# Side-chain replacements in a nanobody against a pectinesterase inhibitor domain

A helical surface rich in serine, threonine and carboxylates poses a chemical problem: it offers little hydrophobic area, and each polar group that a binder covers must give up water. The site examined here was such a surface, on a pectinesterase inhibitor domain-containing protein from Apioideae.

Target sequence: MASNMYQHLARVWLVMAMIGLFASATEAFGNNRFCKTSDYKQICNLMVKDANNWHDATRNAIQSSIDVAVTLQKMTPTLDKALGRLPGNSKDSTTSTCKETFDNTVDDLKQCLKFLDNNDTASLNIHLSAATSVTDCQDAFQESGAELPPRVAKITEELSKYVSNCLAVSEQT

Starting nanobody (VHH): DVQLVESGGGLVQPGGSLRLSCAASESSITRRVMAWYRQGPGEQRELVAVITPDGRTYYADSVKGRFTISRDNAKNMVYLLMSNLRPEDTAVYYCNRVGRKPWGQGTQVTVSS

Predicted complex (target, then binder):
């Protein structure tokens, strides 16, 4: 059993974590020039990764957003449980709105990759702006009186920030 | 369910202007991304202009610089100011919350010499 080496490494790691202010400053993901106008720069830098040109930065941002949107889309079945006490027609309407919203967001973002590949910046920007409508499911829950599951609400909020960053990055042509 | 009623279309000469209006029956559009679409004869419906809840605007290349989308959240209205109209702008224009069905009746815009 490698006892003392691991204990010393764990203590060193904990000390490094405790001085996280300096580590947070050094762990800042840089200041990618394509994130210059982002309202969510820390998230933006994660999304664009180490891209050094507009096309790669925009592609990385859109792909990161697709990954989040697909995660949200896969959570659609958990919404039936949250709606279980509603009348059947109200439950069906809310479920349909949420499924359509998530499906359309995924489709819009994937279509944006096609516009990017075709260098169609105007279509890219207008369809990215359309993807910011991902909040319709949350509003449908509010209208029905049911509570949107907290994890779905959190991921929806994060996706809205991701799409905002896609717009900020794409506008840095 | 929100009803959206488009109005303000008509016949106009090339180079002319029209202002389209979109009235919502309820106040639920104030937090929505709103858009104008158009569909020419035998064509697919296309996205023309988008406005976010905080007022940012985006346009298709074919209308950029000629069309202006705006909103008045206090009145539950969305507008499309169309300037320097061309025959290829002839279409039925639809207003909607992005990603939503059903579509309204639309308003016909005809640009002819």
């Amino acid at each position: 059993m490698a006892s003392n080496m691991y204990q010393h490494l764990a203590r060193v790691w904990l000390v490094m974590a405790m001085i996280g202010l300096f580590a947070s400053a050094t762990e800042a993901f840089g200041n990618n020039r394509f994130c210059k106008t982002s309202d969510y720069k820390q998230i933006c830098n994660l999304m664009v990764k180490d891209a050094n040109n507009w096309h790669d930065a925009t592609r990385n941002a859109i792909q990161s957003s697709i990954d989040v949107a697909v995660t949200l889309q896969k959570m659609t079945p958990t919404l039936d449980k949250a709606l279980g006490r509603l009348p059947g027609n109200s439950k069906d309407s809310t479920t349909s709105t949420c499924k359509e919203t998530f499906d359309n967001t995924v489709d819009d973002l994937k279509q944006c990759l096609k516009f990017l590949d075709n260098n169609d910046t105007a279509s890219l920007n207008i369809h990215l702006s359309a993807a910011t409508s991902v909040t319709d499911c949350q509003d449908a829950f509010q209208e029905s009186g049911a509570e949107l599951p907290p994890r779905v609400a959190k991921i929806t909020e994060e996706l809205s920030k991701y799409v905002s960053n896609c717009l900020a990055v794409s506008e840095q042509t | 369910d929100v009803q959206l009623v488009e109005s303000g279309g008509g016949l106009v000469q090339p180079g002319g202007s029209l202002r389209l209006s979109c009235a919502a029956s309820e106040s639920s559009i104030t937090r929505r991304v709103m858009a104008w679409y158009r569909q020419g004869p035998g064509e697919q419906r296309e996205l023309v202009a988008v406005i976010t809840p905080d007022g940012r605007t985006y346009y298709a290349d074919s209308v950029k610089g000629r069309f202006t989308i705006s909103r008045d959240n206090a009145k539950n209205m969305v507008y499309l100011l169309m300037s320097n109209l061309r025959p290829e702008d002839t279409a039925v224009y639809y207003c909607n919350r992005v990603g939503r069905k059903p579509w309204g009746q639309g308003t016909q815009v005809t640009v002819s010499s």

All structures and outcomes came from a structure prediction model's assessment of each interface, and none was measured. Each candidate was made from, and compared with, the best design so far, called the template. Residues were numbered sequentially along each chain, without an antibody numbering scheme.

## 1. Y to D at position 58

Replacing Y with D at position 58, in CDR2, was predicted to be damaging. The tyrosine had rested against target I126, S129 and L167, whereas the candidate could not be placed reliably. A short, charged side chain probably suited this largely nonpolar patch poorly.

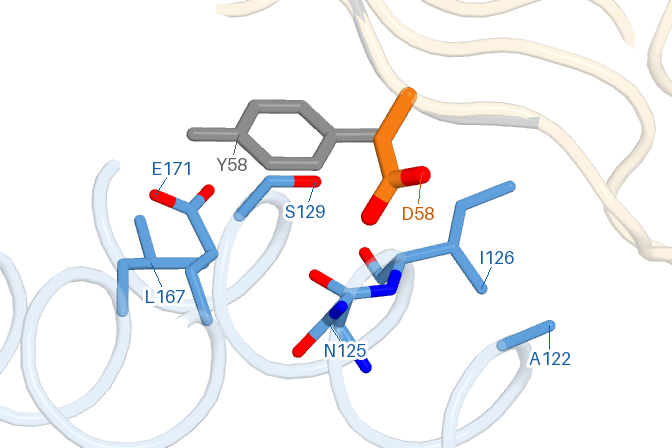
Y (gray) to D (orange) at position 58, overlaid on the template's pose, with target residues including I126, S129 and L167 in blue. Each close-up shows one of several predicted models, with close polar atoms joined by dashes; the description keeps to bonds found in a majority of the models.

## 2. Y to L at position 58

With Y to L at position 58, the modelled interaction got weaker. No dependable binding geometry emerged to show whether leucine could reach target I126 and L167 as tyrosine had. Hydrophobic character alone was apparently insufficient, which suggested that shape also mattered.

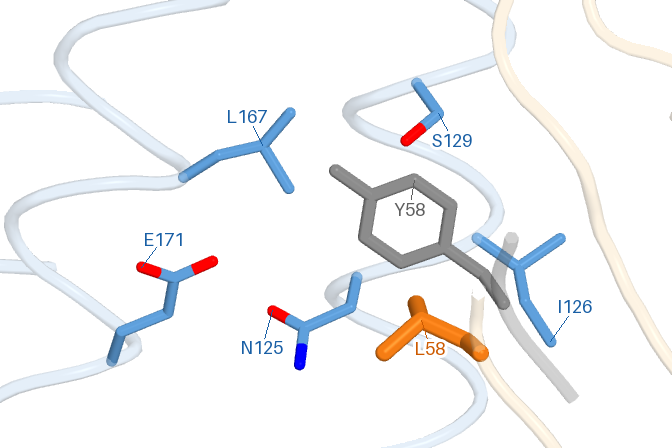
Y to L at position 58, shown with target I126, S129 and L167.

## 3. R to Q at position 56 and Y to F at position 59

Two CDR2 replacements, R to Q at position 56 and Y to F at position 59, together decreased predicted affinity. Binder R56 had only grazed target S164, and binder Y59 target A122 and I126. Such marginal contacts did not explain the result, and the candidate's placement was uncertain.

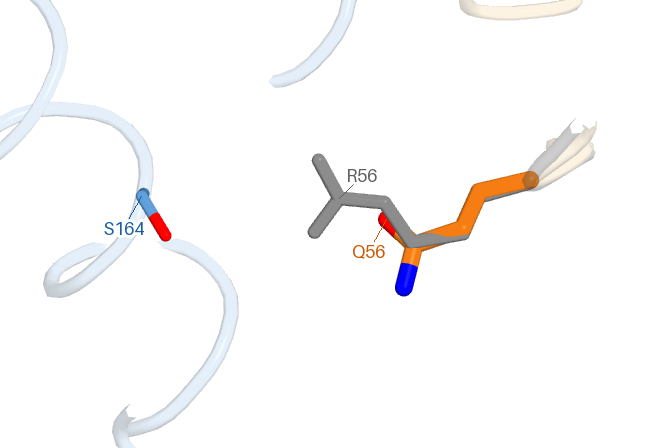
R to Q at position 56, superimposed on the template's pose, with target S164.

## 4. R to H at position 100

In CDR3, R to H at position 100 was expected to hurt. The arginine had made only glancing contact with target T97 and D136, yet the candidate had no well-defined bound position. Histidine is shorter and mostly neutral, but the contacts did not reveal which difference mattered.

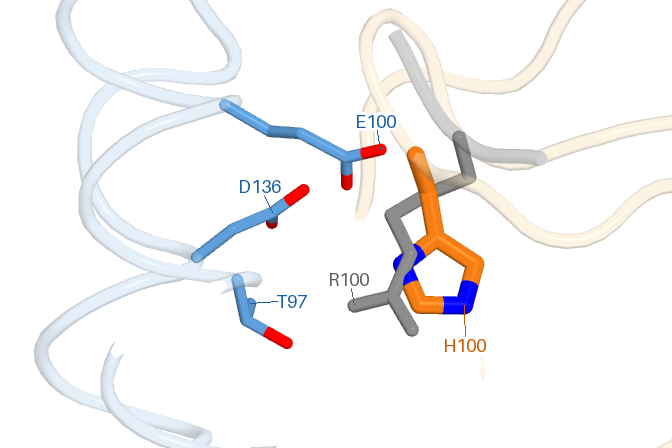
R to H at binder position 100, with target T97, E100 and D136.

## 5. V to T at position 33

The CDR1 replacement V to T at position 33 was predicted to be tolerated, without a gain, and was not kept. Valine had lain against target T132 and S133, while the similarly sized threonine formed a hydrogen bond to T132. The new bond may have roughly offset the lost packing and the cost of desolvating a hydroxyl.

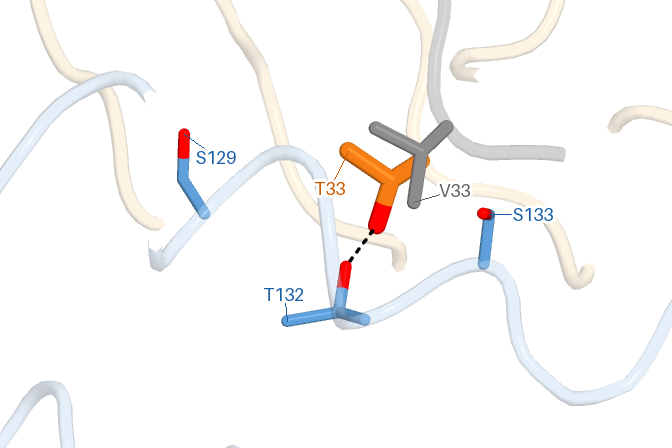
V to T at position 33, alongside target S129, T132 and S133.

## 6. Y to K at position 58 and V to L at position 98

Predicted affinity decreased when Y to K at position 58 was combined with V to L at position 98. The tyrosine had covered target I126, S129 and L167, and the CDR3 valine had met target A130 and S133. The candidate could not be positioned with confidence. Charge on the first patch or crowding at the second could have been responsible.

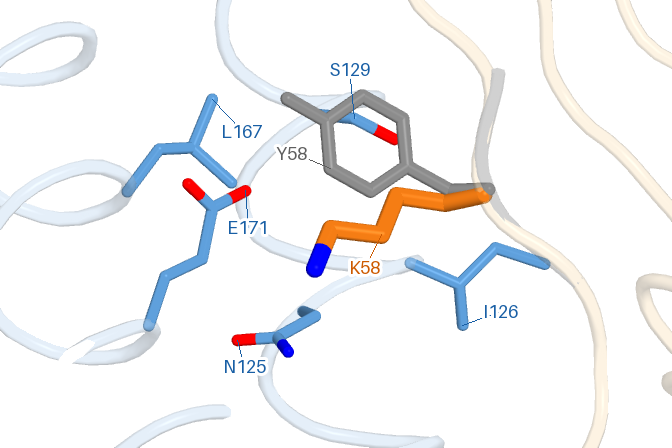
Y to K at position 58, laid over the template's pose, with target I126, L167 and E171.

## 7. V to T at position 33 and Y to F at position 59

Pairing V to T at position 33 with Y to F at position 59 left the modelled interaction about the same, and the starting design remained the template. Threonine again hydrogen-bonded to target T132, and phenylalanine brushed target I126. The tyrosine hydroxyl thus seemed dispensable, pointing to the replacement at position 56 as the likelier liability in candidate 3.

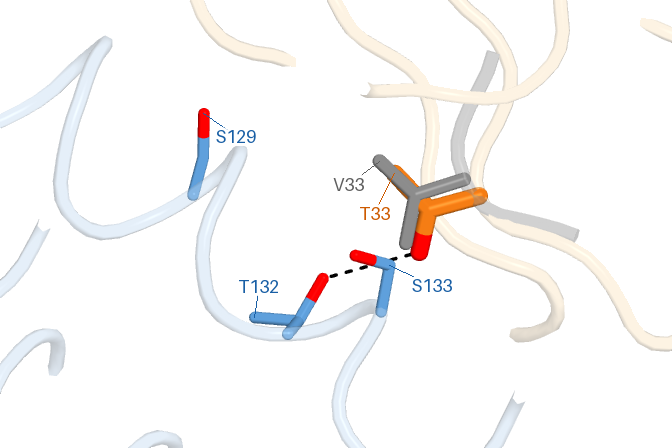
Target S129, T132 and S133 with the V to T replacement at position 33.

## 8. G to H at position 99

G to H at position 99, in CDR3, was predicted to be advantageous, and this candidate became the template. Glycine had offered only a backbone hydrogen bond to target N104. Histidine preserved that bond, packed against target N104 and D108, and hydrogen-bonded to D108. Adding a polar ring where there had been no side chain apparently outweighed the loss of packing between binder R32 and target D136.

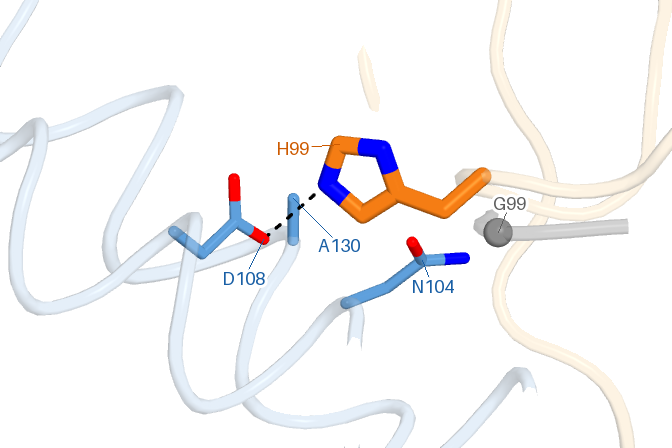
G to H at position 99, with target N104, D108 and A130.

## 9. Y to R at position 59

The modelled interaction got weaker with Y to R at position 59. Both side chains only skimmed target A122 and I126, so the contacts gave no explanation. Since phenylalanine had been tolerated, an aromatic ring here may have supported the nanobody's own local structure.

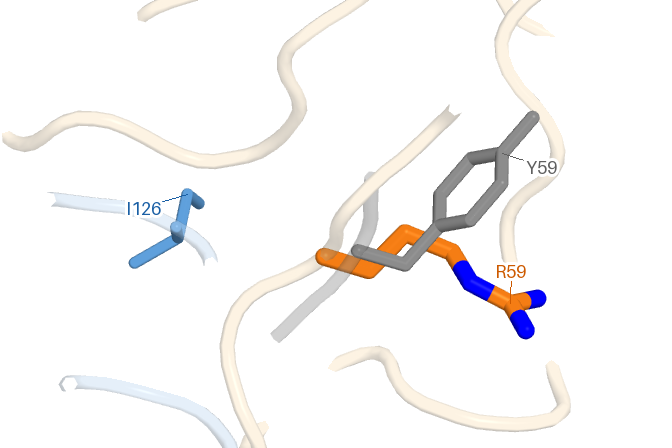
Y to R at position 59, shown with target I126.

## 10. R to L at position 100

R to L at position 100 left predicted affinity essentially unchanged and was not carried forward. In this template the arginine formed a salt bridge with target D136, whereas leucine leaned on target T97. Packing may have compensated for the ion pair, so lost charge alone seemed an unlikely explanation for the earlier histidine result at this position.

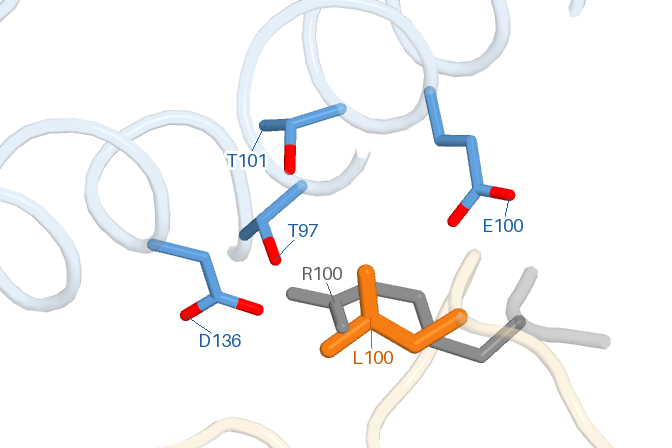
R to L at binder position 100, with target T97, E100, T101 and D136.

## 11. R to G at position 31 and R to H at position 32

Changing R to G at position 31 along with R to H at position 32 was expected to hurt. Binder R32 had formed salt bridges with target D139 and E143, which gave way to a histidine hydrogen bond with target D136. Binder position 31 lost its faint contact with D139. Removing positive charge from CDR1 opposite this acidic cluster was a plausible cause, although the two replacements were not separated.

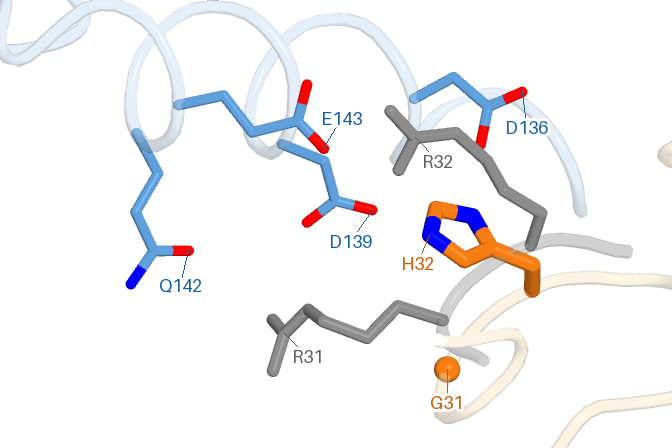
R to G at position 31 and R to H at position 32, with target D136, D139, Q142 and E143.

## 12. T to V at position 30 and Y to P at position 58

With T to V at position 30 and Y to P at position 58, the modelled interaction got much stronger, and both replacements entered the template. Position 30, in CDR1, had no persistent target contact before or after. Proline retained packing against target I126 and S129 and exchanged L167 for N125. Elsewhere, binder R56 settled against target L167, binder R100 gained a salt bridge with target E100, and binder V50 lost its packing against target S129.

Proline's compact ring and constrained backbone might have seated CDR2 in a way that aspartate, leucine and lysine could not. An indirect contribution from binder V30 remained possible, so the gain belonged to the pair.

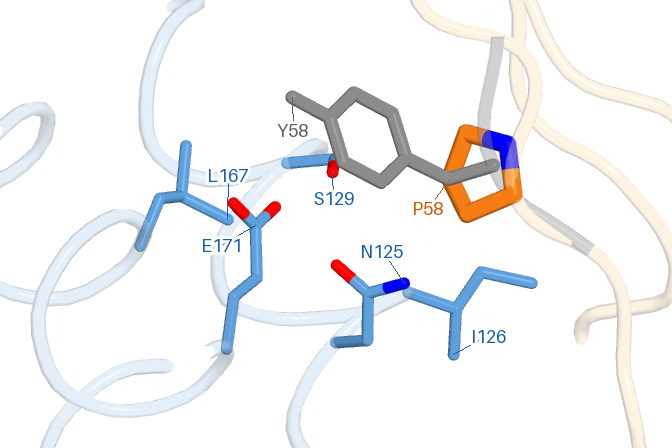
Y to P at position 58, with target N125, I126, S129 and L167.

## 13. T to A at position 52

T to A at position 52, in CDR2, decreased predicted affinity. Threonine had lightly touched target S129 and T132, and alanine kept only a slight contact with T132. This small difference did not readily account for the outcome, though the branched threonine may have helped shape the loop.

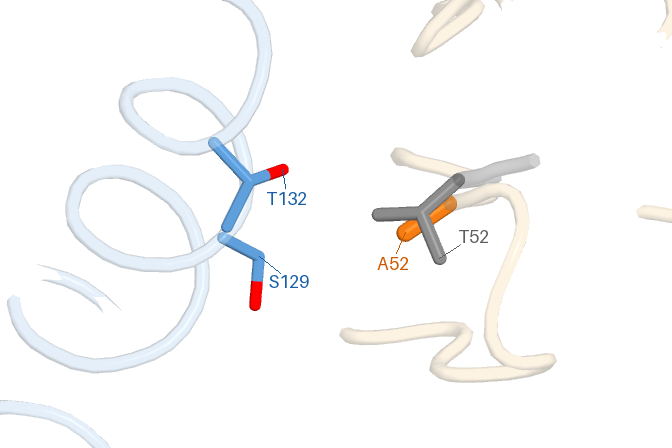
T to A at position 52, alongside target S129 and T132.

## 14. V to H at position 33

Predicted affinity increased with V to H at position 33, which was carried into the template. Valine had packed only against target S133. Histidine lay against target T132, S133 and D136, hydrogen-bonded to the side chain and backbone of T132, and bonded to D136 through both its ring and its own backbone. The ring appeared to provide reach and packing that threonine had lacked.

Nearby, binder R32 gained packing against target D136 and A140 but lost its salt bridge with D139. Binder R56 left target L167 for a hydrogen bond with T132, and binder P58 lost its packing against target N125.

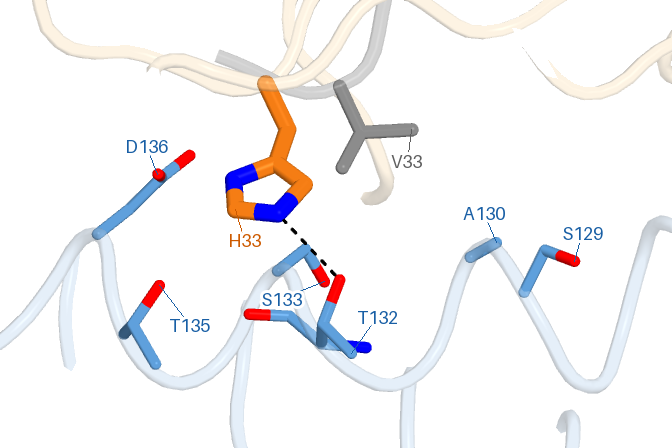
V to H at position 33, with target residues including T132, S133 and D136.

## 15. R to T at position 31 and R to L at position 56

Together, R to T at position 31 and R to L at position 56 were predicted to be severely damaging. Binder R31 had packed against target D139 and formed a salt bridge with it, while binder R56 had hydrogen-bonded to target T132. Neither new residue maintained a target contact. Both positions probably benefited from long hydrogen-bond donors, but their shares of the loss were unknown.

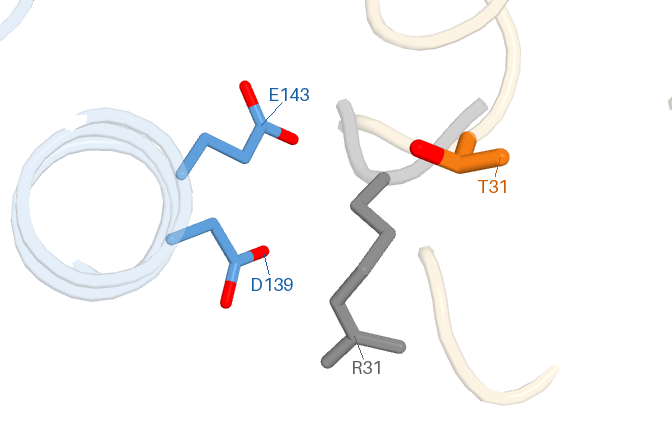
R to T at position 31, shown with target D139 and E143.

## 16. R to P at position 32 and H to N at position 99

The modelled interaction got much weaker with R to P at position 32 and H to N at position 99. Proline gave up arginine's salt bridge to target E143 and its packing against D136 and A140, scarcely reaching D136. Asparagine held on to target N104 and S133 but lost histidine's contacts with T105, D108 and A130.

Binder R31, V50 and R56 also lost contacts, suggesting a wider disturbance that either replacement could have caused.

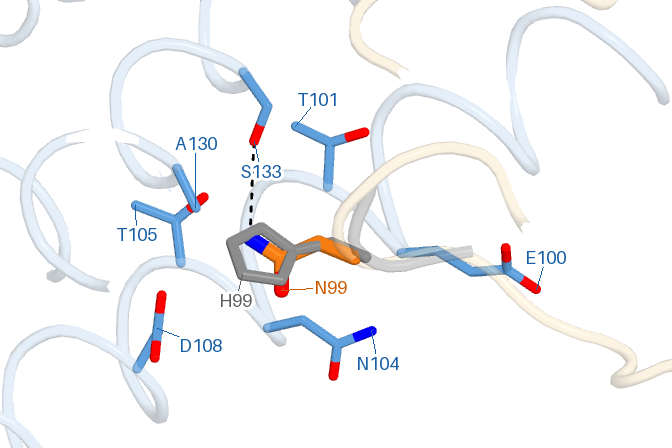
H to N at position 99, with target N104, T105, D108, A130 and S133.

## 17. H to N at position 33

H to N at position 33 sharply decreased predicted affinity. Asparagine hydrogen-bonded to target T132, S133 and the backbone of S129, but histidine's packing and its bonds to target D136 disappeared. Binder R31, R32 and L47 lost packing contacts, although P58 gained some, and binder D61 approached the like-charged target D120. As with threonine, hydrogen bonding alone seemed unable to match a ring that also reached D136.

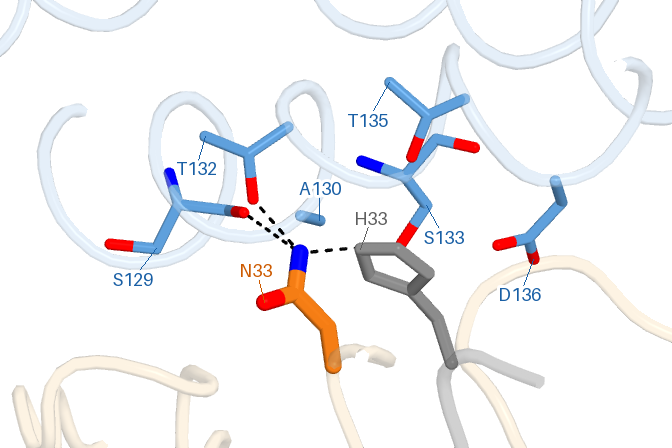
H to N at position 33, alongside target S129, T132, S133 and D136.

## 18. R to E at position 100

R to E at position 100 was expected to hurt. The arginine had hydrogen-bonded to target S96 and T97, packed against T97, E100 and T101, and formed a salt bridge with target E100. Glutamate kept the T97 and T101 contacts but brought negative charge close to target E100 and D136, making repulsion a likely cause. Binder R56 also lost its bond to target T132.

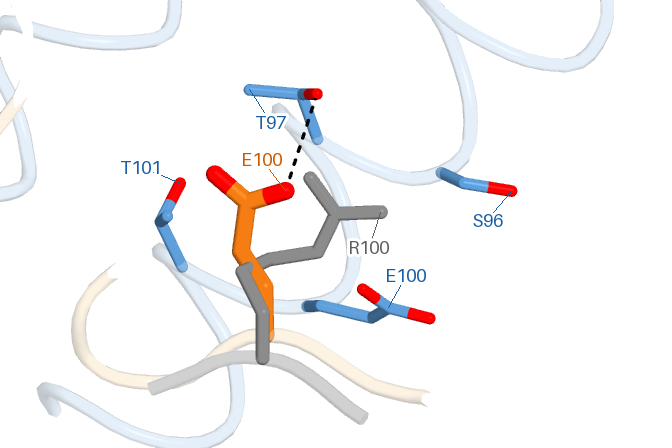
R to E at binder position 100, with target S96, T97, E100 and T101.

## The final design and the target's preferences

Candidate 14 was the best design overall, with a confidently modelled interface and a much stronger predicted interaction than the starting nanobody. It carried T to V at position 30, V to H at position 33, Y to P at position 58 and G to H at position 99.

Final sequence: DVQLVESGGGLVQPGGSLRLSCAASESSIVRRHMAWYRQGPGEQRELVAVITPDGRTPYADSVKGRFTISRDNAKNMVYLLMSNLRPEDTAVYYCNRVHRKPWGQGTQVTVSS

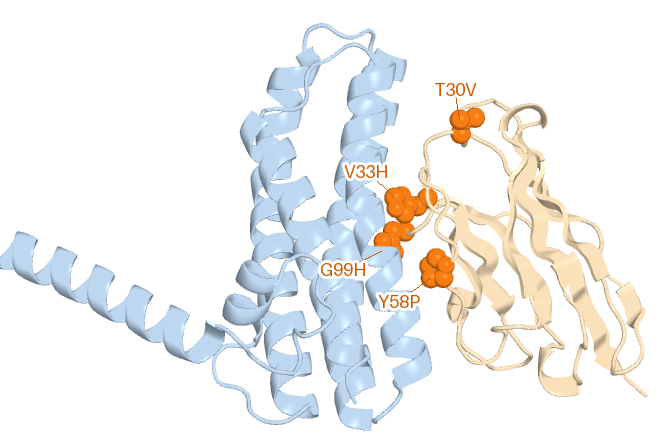
The final complex, with the target in pale blue, the binder in pale orange and the side chains that differ from the start as orange spheres.

The predictions favored polar rings that could pack and hydrogen-bond at once: binder H33 against target T132, S133 and D136, and binder H99 against target N104, T105 and D108. Around them they favored long, positive side chains, with binder R31, R32 and R100 facing target D139, E143 and E100, respectively, and binder R56 bonding to target T132. The evidence for positions 31, 32 and 56 came only from paired replacements, and leucine was tolerated at position 100 in an earlier template.

Near target I126 and S129, the favored design had proline at position 58, tested only together with valine at position 30. Binder L47, V50 and A60 covered I126 but were never varied. The predictions also favored keeping threonine at position 52 and an aromatic residue at position 59, despite their sparse contacts. They argued against aspartate or leucine at position 58, asparagine in place of histidine at position 33, histidine or glutamate at position 100, and stripping the arginines from CDR1 opposite the target's acidic cluster.